# Designing an antibody Fv against a Leptospira PF06938 family protein

The target is a PF06938 family protein from Leptospira, whose residues appear without a prefix: MARRLDSEIKVLSNGDWIFRGTKIEQRDVLSYFRKNLKEAPDGVYIDNQYGDLSENGYVHLEGYPVNLIRVSEIAGNLTFLTDGGDELSLSELELSTDRDGILIAKKKGNRLLKFKIARNVSAELSKYIEETETGHLLRTTTEKRELKETSEGPEVQLPDEFRNES

The starting Fv is numbered sequentially along its heavy (H:) and light (L:) chains: VH: QVQLVQSGAEVKKPGASVKVSCKASGYQFDLFAMNWVRQAPRQGLEWMGMIIFYIDTIRYAQKFKDRVTMTRDTSTSTVYMELSSLRSEDTAVYYCARSAGTTNDPSGMAYWGQGTLVTVSS VL: DIVMTQTPLSLSVTPGQPASISCRSSESLLNKKGNELLYWYLHKPGQPPQLLIYLASNRASGVPDRFSGSGSGTDFTLKISRVEAEDVGVYYCMQNGRSLITFGGGTKVEIK

Modelled complex:
Amino acid sequence: MARRLDSEIKVLSNGDWIFRGTKIEQRDVLSYFRKNLKEAPDGVYIDNQYGDLSENGYVHLEGYPVNLIRVSEIAGNLTFLTDGGDELSLSELELSTDRDGILIAKKKGNRLLKFKIARNVSAELSKYIEETETGHLLRTTTEKRELKETSEGPEVQLPDEFRNES
Amino acid sequence: QVQLVQSGAEVKKPGASVKVSCKASGYQFDLFAMNWVRQAPRQGLEWMGMIIFYIDTIRYAQKFKDRVTMTRDTSTSTVYMELSSLRSEDTAVYYCARSAGTTNDPSGMAYWGQGTLVTVSS
Amino acid sequence: DIVMTQTPLSLSVTPGQPASISCRSSESLLNKKGNELLYWYLHKPGQPPQLLIYLASNRASGVPDRFSGSGSGTDFTLKISRVEAEDVGVYYCMQNGRSLITFGGGTKVEIK
Repeated sequence: MARRLDSEIKVLSNGDWIFRGTKIEQRDVLSYFRKNLKEAPDGVYIDNQYGDLSENGYVHLEGYPVNLIRVSEIAGNLTFLTDGGDELSLSELELSTDRDGILIAKKKGNRLLKFKIARNVSAELSKYIEETETGHLLRTTTEKRELKETSEGPEVQLPDEFRNES
Repeated sequence: QVQLVQSGAEVKKPGASVKVSCKASGYQFDLFAMNWVRQAPRQGLEWMGMIIFYIDTIRYAQKFKDRVTMTRDTSTSTVYMELSSLRSEDTAVYYCARSAGTTNDPSGMAYWGQGTLVTVSS
Repeated sequence: DIVMTQTPLSLSVTPGQPASISCRSSESLLNKKGNELLYWYLHKPGQPPQLLIYLASNRASGVPDRFSGSGSGTDFTLKISRVEAEDVGVYYCMQNGRSLITFGGGTKVEIK
């Protein structure tokens, strides 16, 4: 069973990752952490393993922790690359806009862990977006789906057991 | 460039304690695990324990559990290994070693200090 | 503790010839993610140990491709396709199957 911990990592609104007051600069470390982010009912955590040790290090999110940085189309299917090195198909994702009009994605079934769609990717997606009477529609040769405008944001609190109210 | 610089050689009497330091530079100190490994003369490598800084977890080899203490000072990016109740068989070169660093998956010990000779003699 | 048994205890190899070192663990080193938690190190006189292979078969950064690792479960092998003078030293396998690391007894490689 995985040990529950406060990772002491905060992701700021500008996307910077802060560990104990220090910005994490090492790209390989960030890529690994982004790749291993998981969602539980009460928060978002890094799934961390050393040998047979398994630890769920919960993170405090004030900004989006993962970005979709590239998109490609193969046989009518859109595939996104994250800055954690994962490839995700459009069929695995729910797309929407956040309260500031930024395109975001989350894996189907997730409530908390959200991905920011980078500006260059949003620009490439614009050719698949159609305006309708009720909003916007994303259409490819294989998929059609509504782009919902939401009041959502990136924020995820630590589980209650790790919060320090000051 | 990752560097691990250890404290100098020590000569101790049986029953004393020794505290070896390992100063880290060239990376974000608190994001990695640090191991201690020793080698006695004409013996193989022997793992003593590890500290995983970002979750404050320490694991000691069973052989040393009652005699070893591993600590850190984040302000100086330094880890310490203290071995108490020294015996002549504790004469060895002691190494600190950091994980390879780009994954939390066990990637092995890729960066090593220069070693610290501890001699225990009566 | 997981016991690691290396064979042979020493090798004397003609330059340019292959070498093979065996490591056997007392328990399976396969974890739930499908990784073999087995590592190989070279310890040259006067230097700290050097990581050669991680997770049974992956070469560490800067390690020449003449080094290769293989095996699964409890049986693992390090091969050197062409032994060179700089490969002299003691080779150790290591396991991290229970967050309690142990090394094999070592295999000394010499040039004859």

All structures and all gains or losses in binding are computed predictions, untested by experiment.

## 1. What does L:R98->P/L:S99->D do?

This mutant is predicted to weaken binding. In the starting CDR-L3, L:R98 rests against D52, while L:S99 hydrogen-bonds to D52 and the backbones of Y50 and L53. The mutant cannot be placed reliably, but aspartate may repel D52 and proline may distort the loop.

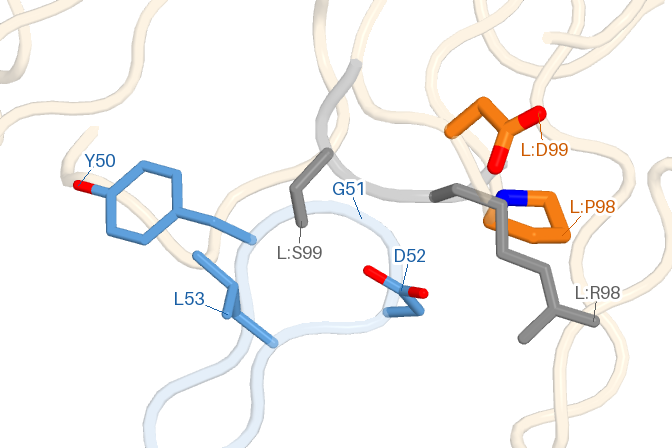
L:R98->P/L:S99->D overlaid on the earlier pose near Y50, G51, D52 and L53, with old side chains gray, new ones orange and target residues blue. Dashes in these pictures mark polar contacts in a single prediction; the discussion ignores those that don't recur across predictions.

## 2. How does H:N104->G fare?

It is predicted to strengthen binding and becomes the working design. The CDR-H3 asparagine touches Y32, N48 and Y50 and hydrogen-bonds to N48. Glycine keeps only the backbone bond to Y32, and L:S99 loses hydrogen bonds too. These losses do not explain the gain; perhaps glycine lets the loop settle with less strain.

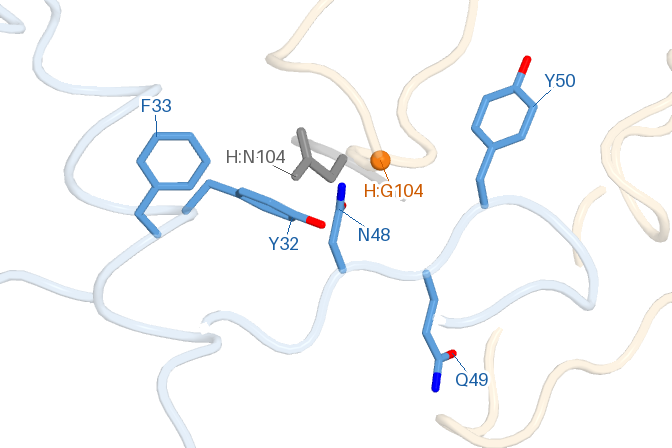
H:N104->G beside Y32, N48 and Y50.

## 3. What comes of H:Y54->F/L:L37->A?

The pair is predicted to strengthen binding, and both replacements are kept. Without its hydroxyl, the CDR-H2 ring trades L5 and S7 for I9 and F33 while staying on F19, a nonpolar setting that plausibly suits phenylalanine. H:L31 gains contact with V29, while the CDR-L1 alanine gives up leucine's contact with G51. Neither replacement can be credited alone.

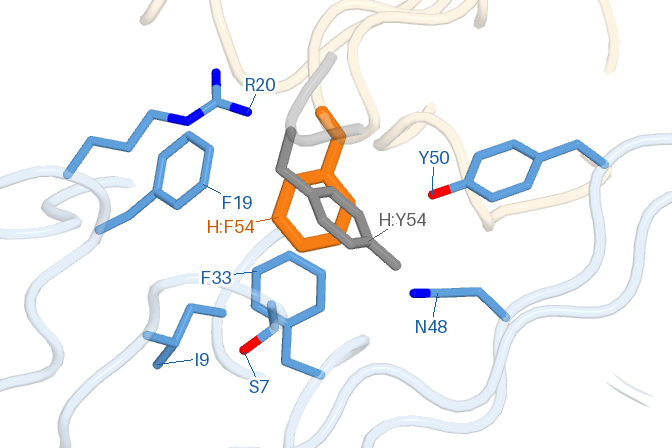
H:Y54->F among S7, I9, F19 and F33.

## 4. Does H:I55->T make a difference?

Predicted binding is about the same, so isoleucine stays. Threonine keeps this CDR-H2 position against L5 and E55, loses Y50 and hydrogen-bonds to E55, while H:T57 gains bonds to R3 and E55. The polar gains may offset the lost packing.

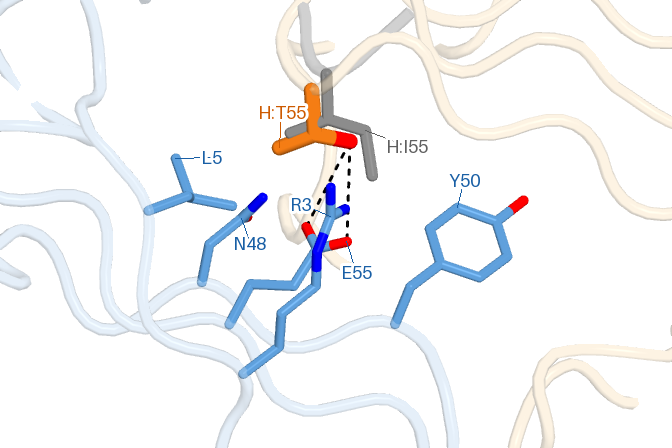
H:I55->T with R3, L5, Y50 and E55.

## 5. What happens with H:L31->Y/H:G104->W?

Binding is predicted to weaken sharply. In the working design, H:L31 of CDR-H1 nestles against F19, I24 and V29, and H:G104 bonds to Y32 through its backbone. Large rings might crowd either site, though there is no dependable model of the mutant complex to show it.

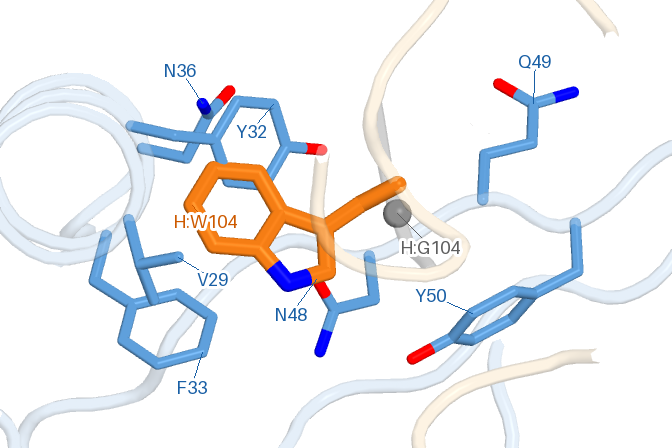
H:G104->W overlaid on the earlier pose near Y32, F33 and N48.

## 6. What is the effect of H:L31->S/H:D56->Y?

It is predicted to weaken binding greatly, and the mutant's placement is uncertain. Serine is probably too small and polar for leucine's hydrophobic patch. Tyrosine removes a CDR-H2 charge that lies unfavorably near E8 but forms a salt bridge with R20. Either replacement could be responsible.

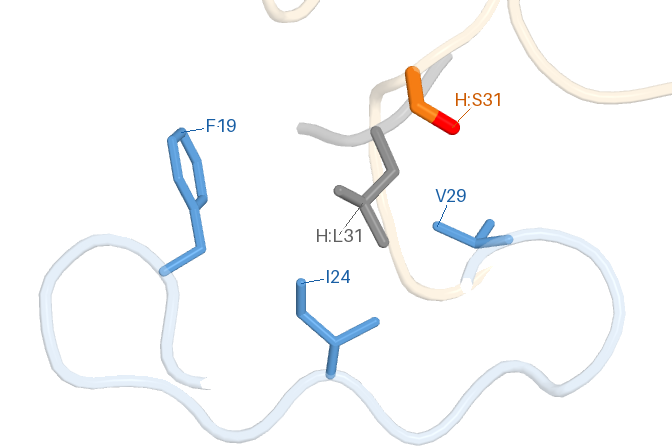
H:L31->S beside F19, I24 and V29.

## 7. How does H:I55->S/H:D105->N compare?

The mutant is predicted to weaken binding. Serine hydrogen-bonds to E55 but gives up isoleucine's packing against L5, Y50 and E55. In CDR-H3, H:D105 leans on Y32, whereas asparagine only grazes Y32 and Q49. H:F53 also loses its bond to R20. The new polar contacts apparently fail to cover these losses.

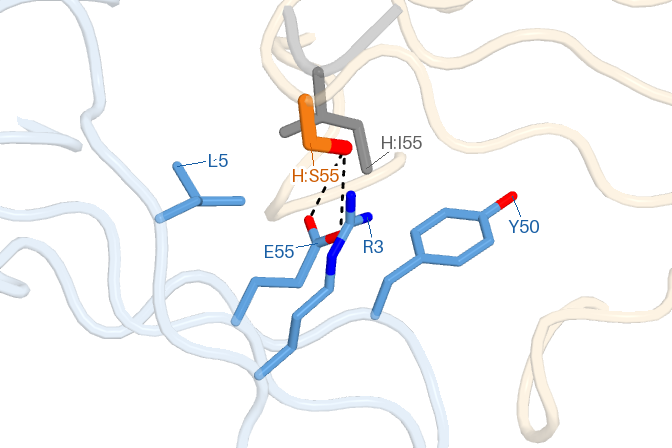
H:I55->S near R3, L5, Y50 and E55.

## 8. What follows from H:Q28->M/H:T102->I?

Together they are predicted to weaken binding severely, leaving no trustworthy pose. H:Q28 in CDR-H1 hydrogen-bonds to the backbones of K23 and E25, which methionine's side chain cannot reproduce. H:T102 in CDR-H3 sits against V29 and Y32, where isoleucine adds bulk. This mutant cannot separate the two effects.

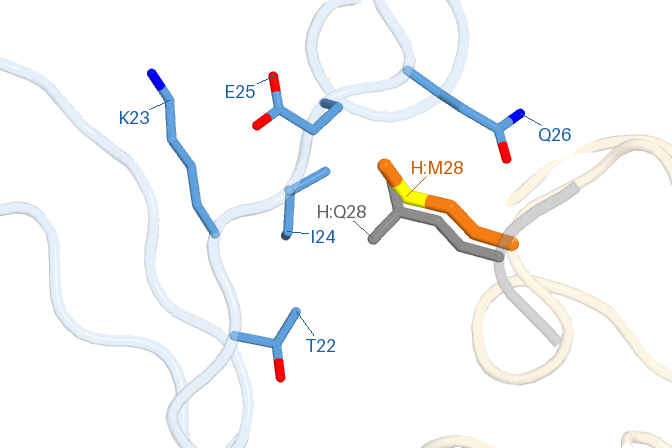
H:Q28->M overlaid on the earlier pose beside K23, E25 and Q26.

## 9. Does L:R98->K change anything?

Binding is predicted to stay roughly level, and arginine remains. Lysine settles against D52, whereas arginine only brushes G51 and D52. Both offer a positive charge near the aspartate, which may make them interchangeable.

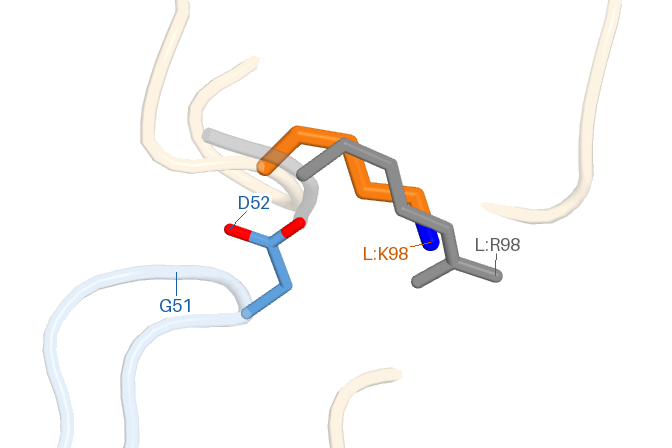
L:R98->K next to G51 and D52.

## 10. What does H:F53->G do?

It is predicted to weaken binding. H:F53 engages R20 through a backbone hydrogen bond, yet glycine holds no lasting target contact. Other contacts shift: H:F54 gains S7 and I46, but H:L31 loses V29 and H:I55 loses Y50. The ring may therefore help keep CDR-H2 in shape.

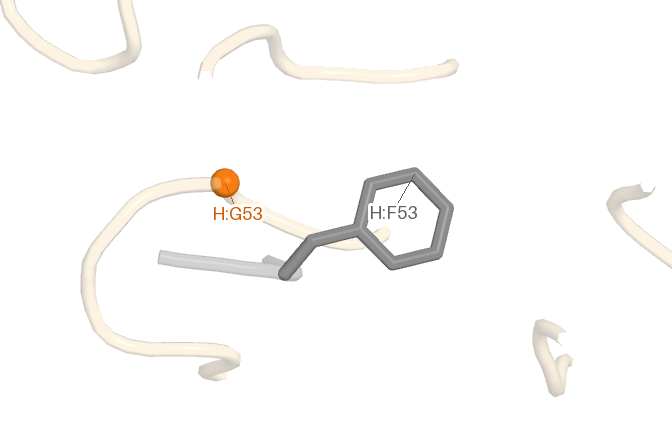
H:F53->G, with no target residue near enough to draw.

## 11. Where does H:I52->H/H:F54->Y lead?

Binding is predicted to weaken markedly, with no reliable placement. In the working design, H:I52 lies against Y50, and H:F54 against I9, F19 and F33. Both replacements add polarity to these hydrophobic contacts, a plausible cost that cannot be assigned to either alone.

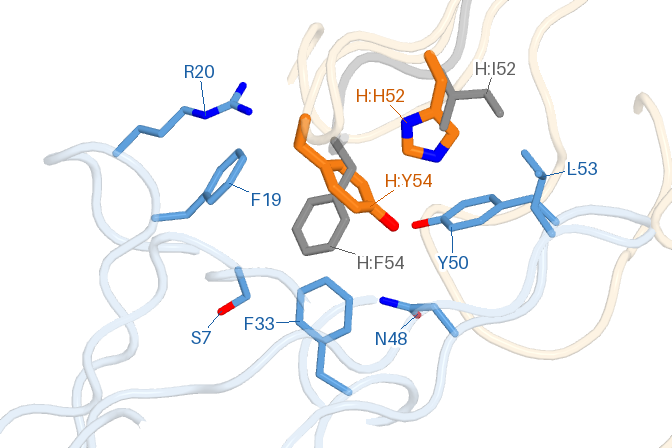
H:I52->H/H:F54->Y overlaid on the earlier pose near F19, F33 and Y50.

## 12. What about H:T102->I alone?

This single replacement is predicted to weaken binding greatly. Threonine fits against V29 and Y32; isoleucine may be too large, or the hydroxyl may matter, but the pose is too uncertain to tell. It could account for mutant 8 by itself, leaving the effect of H:Q28->M unknown.

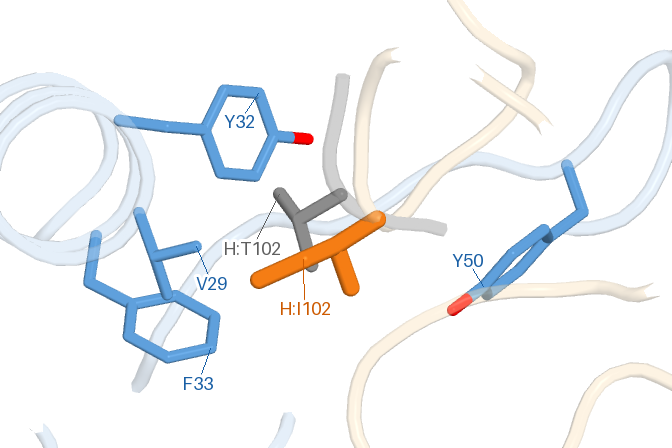
H:T102->I among V29, Y32, F33 and Y50.

## 13. How does H:T102->W/H:G104->M turn out?

The pair is predicted to weaken binding steeply. Both original residues are small and meet Y32, so enlarging them may push CDR-H3 away from that target helix. No credible pose emerges to check this.

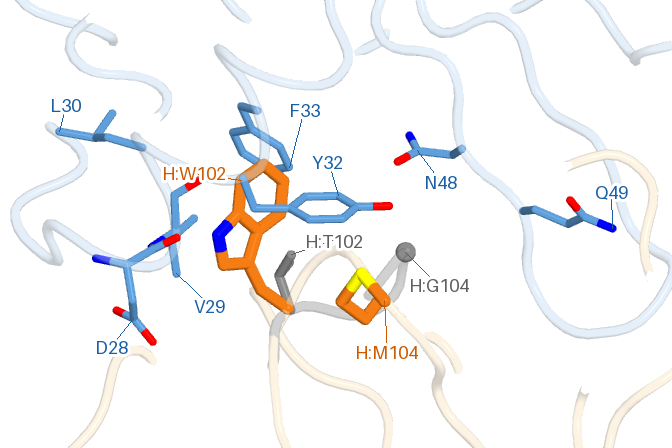
H:T102->W/H:G104->M overlaid on the earlier pose near V29, Y32, F33 and N48.

## 14. What results from L:N96->F/L:S99->L?

These CDR-L3 replacements are predicted to strengthen binding, and both join the working design. Asparagine scarcely reaches G51, whereas phenylalanine lies against Y50 and G51. Leucine also meets Y50 and preserves serine's backbone bond to D52. Burying more of Y50 probably helps, although each replacement's share is unknown.

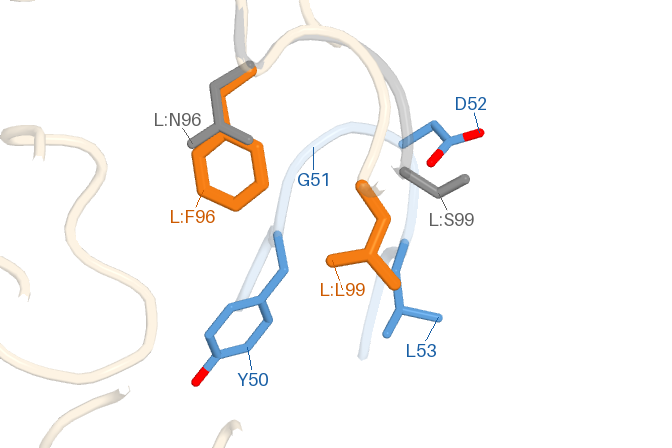
L:N96->F/L:S99->L beside Y50, G51, D52 and L53.

## 15. Does H:P106->I matter?

Predicted binding is essentially unchanged, so proline is retained. Neither residue touches the target consistently, which may explain the tolerance at this CDR-H3 position.

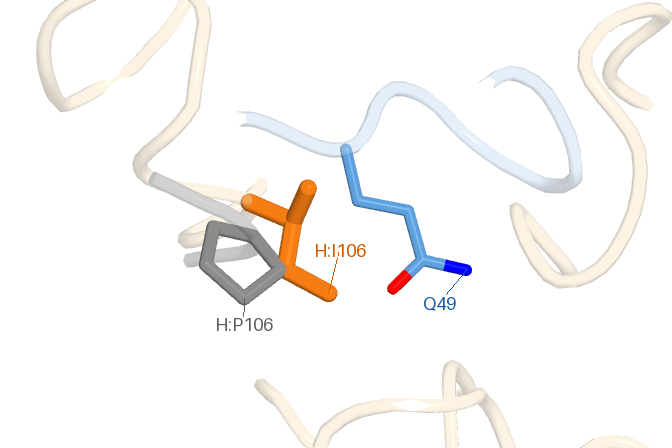
H:P106->I shown with Q49.

## 16. What happens with L:N31->D/L:F96->I?

This combination is predicted to weaken binding. The CDR-L1 position only skims Q49 with either residue. Isoleucine loses the ring's contact with Y50 and hardly reaches G51. Hydrogen bonds from L:G97 and L:L99 to D52, and from L:K33 to Y32, also vanish. Losing the ring seems the likelier cause, though the added charge may contribute.

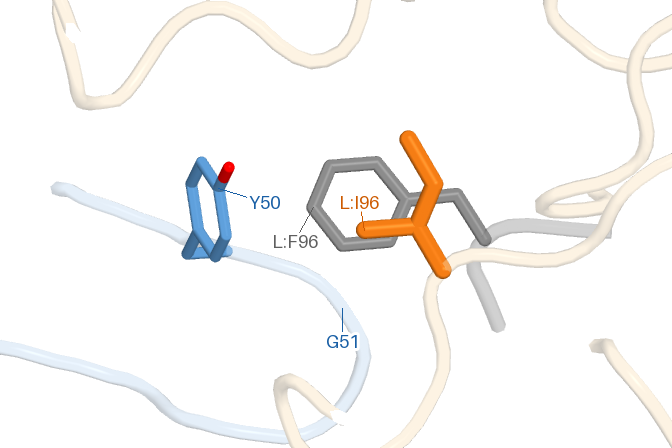
L:F96->I next to Y50 and G51.

## 17. How does H:D30->E/H:G104->L fare?

It is predicted to weaken binding substantially. Glutamate in CDR-H1 stays on F19 and adds a salt bridge with R20, while leucine presses against Y32, F33, I46 and N48. However, glycine's backbone bond to Y32 disappears, as do light-chain hydrogen bonds to D47 and D52. Leucine may wedge the interface out of alignment, though its effect is not isolated.

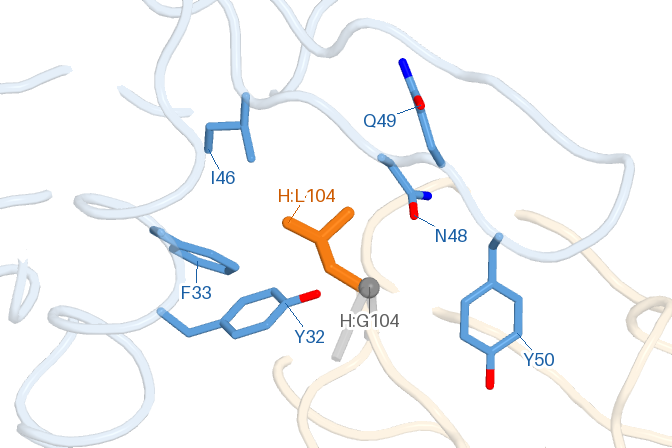
H:G104->L among Y32, F33, I46 and N48.

## Which design comes out best?

The best design carries H:Y54->F/H:N104->G/L:L37->A/L:N96->F/L:S99->L. It is predicted to bind far more strongly than the starting Fv, with moderate confidence in the modelled interface.

Its sequence is: VH: QVQLVQSGAEVKKPGASVKVSCKASGYQFDLFAMNWVRQAPRQGLEWMGMIIFFIDTIRYAQKFKDRVTMTRDTSTSTVYMELSSLRSEDTAVYYCARSAGTTGDPSGMAYWGQGTLVTVSS VL: DIVMTQTPLSLSVTPGQPASISCRSSESLLNKKGNEALYWYLHKPGQPPQLLIYLASNRASGVPDRFSGSGSGTDFTLKISRVEAEDVGVYYCMQFGRLLITFGGGTKVEIK

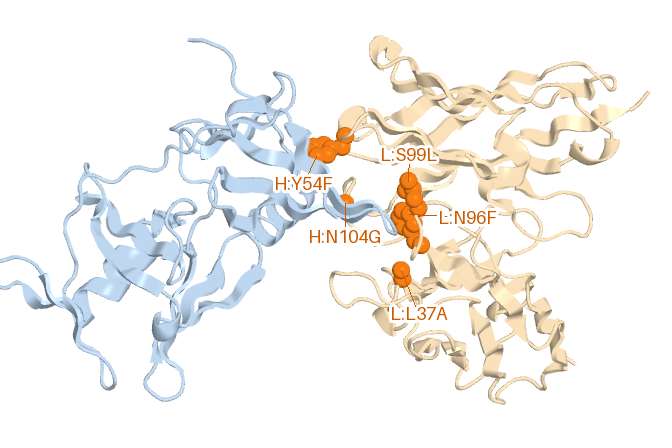
The whole final complex, with the target pale blue, the binder pale orange and side chains that differ from the start as orange spheres.

## What does this target want from a binder?

The predictions favor nonpolar side chains on two patches. H:L31 and H:F54 cover the surface formed by I9, F19, I24, V29 and F33. H:I52, H:I55, L:F96 and L:L99 surround Y50, with an aromatic ring apparently preferred at L:F96.

Hydrogen bonds, many involving backbone, frame these patches: H:Q28 to K23, E25 and Q26; H:F53 and H:F54 to R20; L:K33 to Y32, N36 and D47; and L:G97 and L:L99 to D52. Against the helix bearing Y32, the predictions favor small residues, namely H:T102 and H:G104. The replacements H:I55->T, H:P106->I and L:R98->K are tolerated without a clear gain.

The clearest things to avoid are H:T102->I and H:F53->G, each unfavorable alone. Paired replacements also argue, less directly, against bulk at H:G104, serine or tyrosine at H:L31, added polarity at H:I52 and H:F54, and proline or an acidic residue facing D52. Extra contacts appear to be a poor trade when they displace existing backbone hydrogen bonds.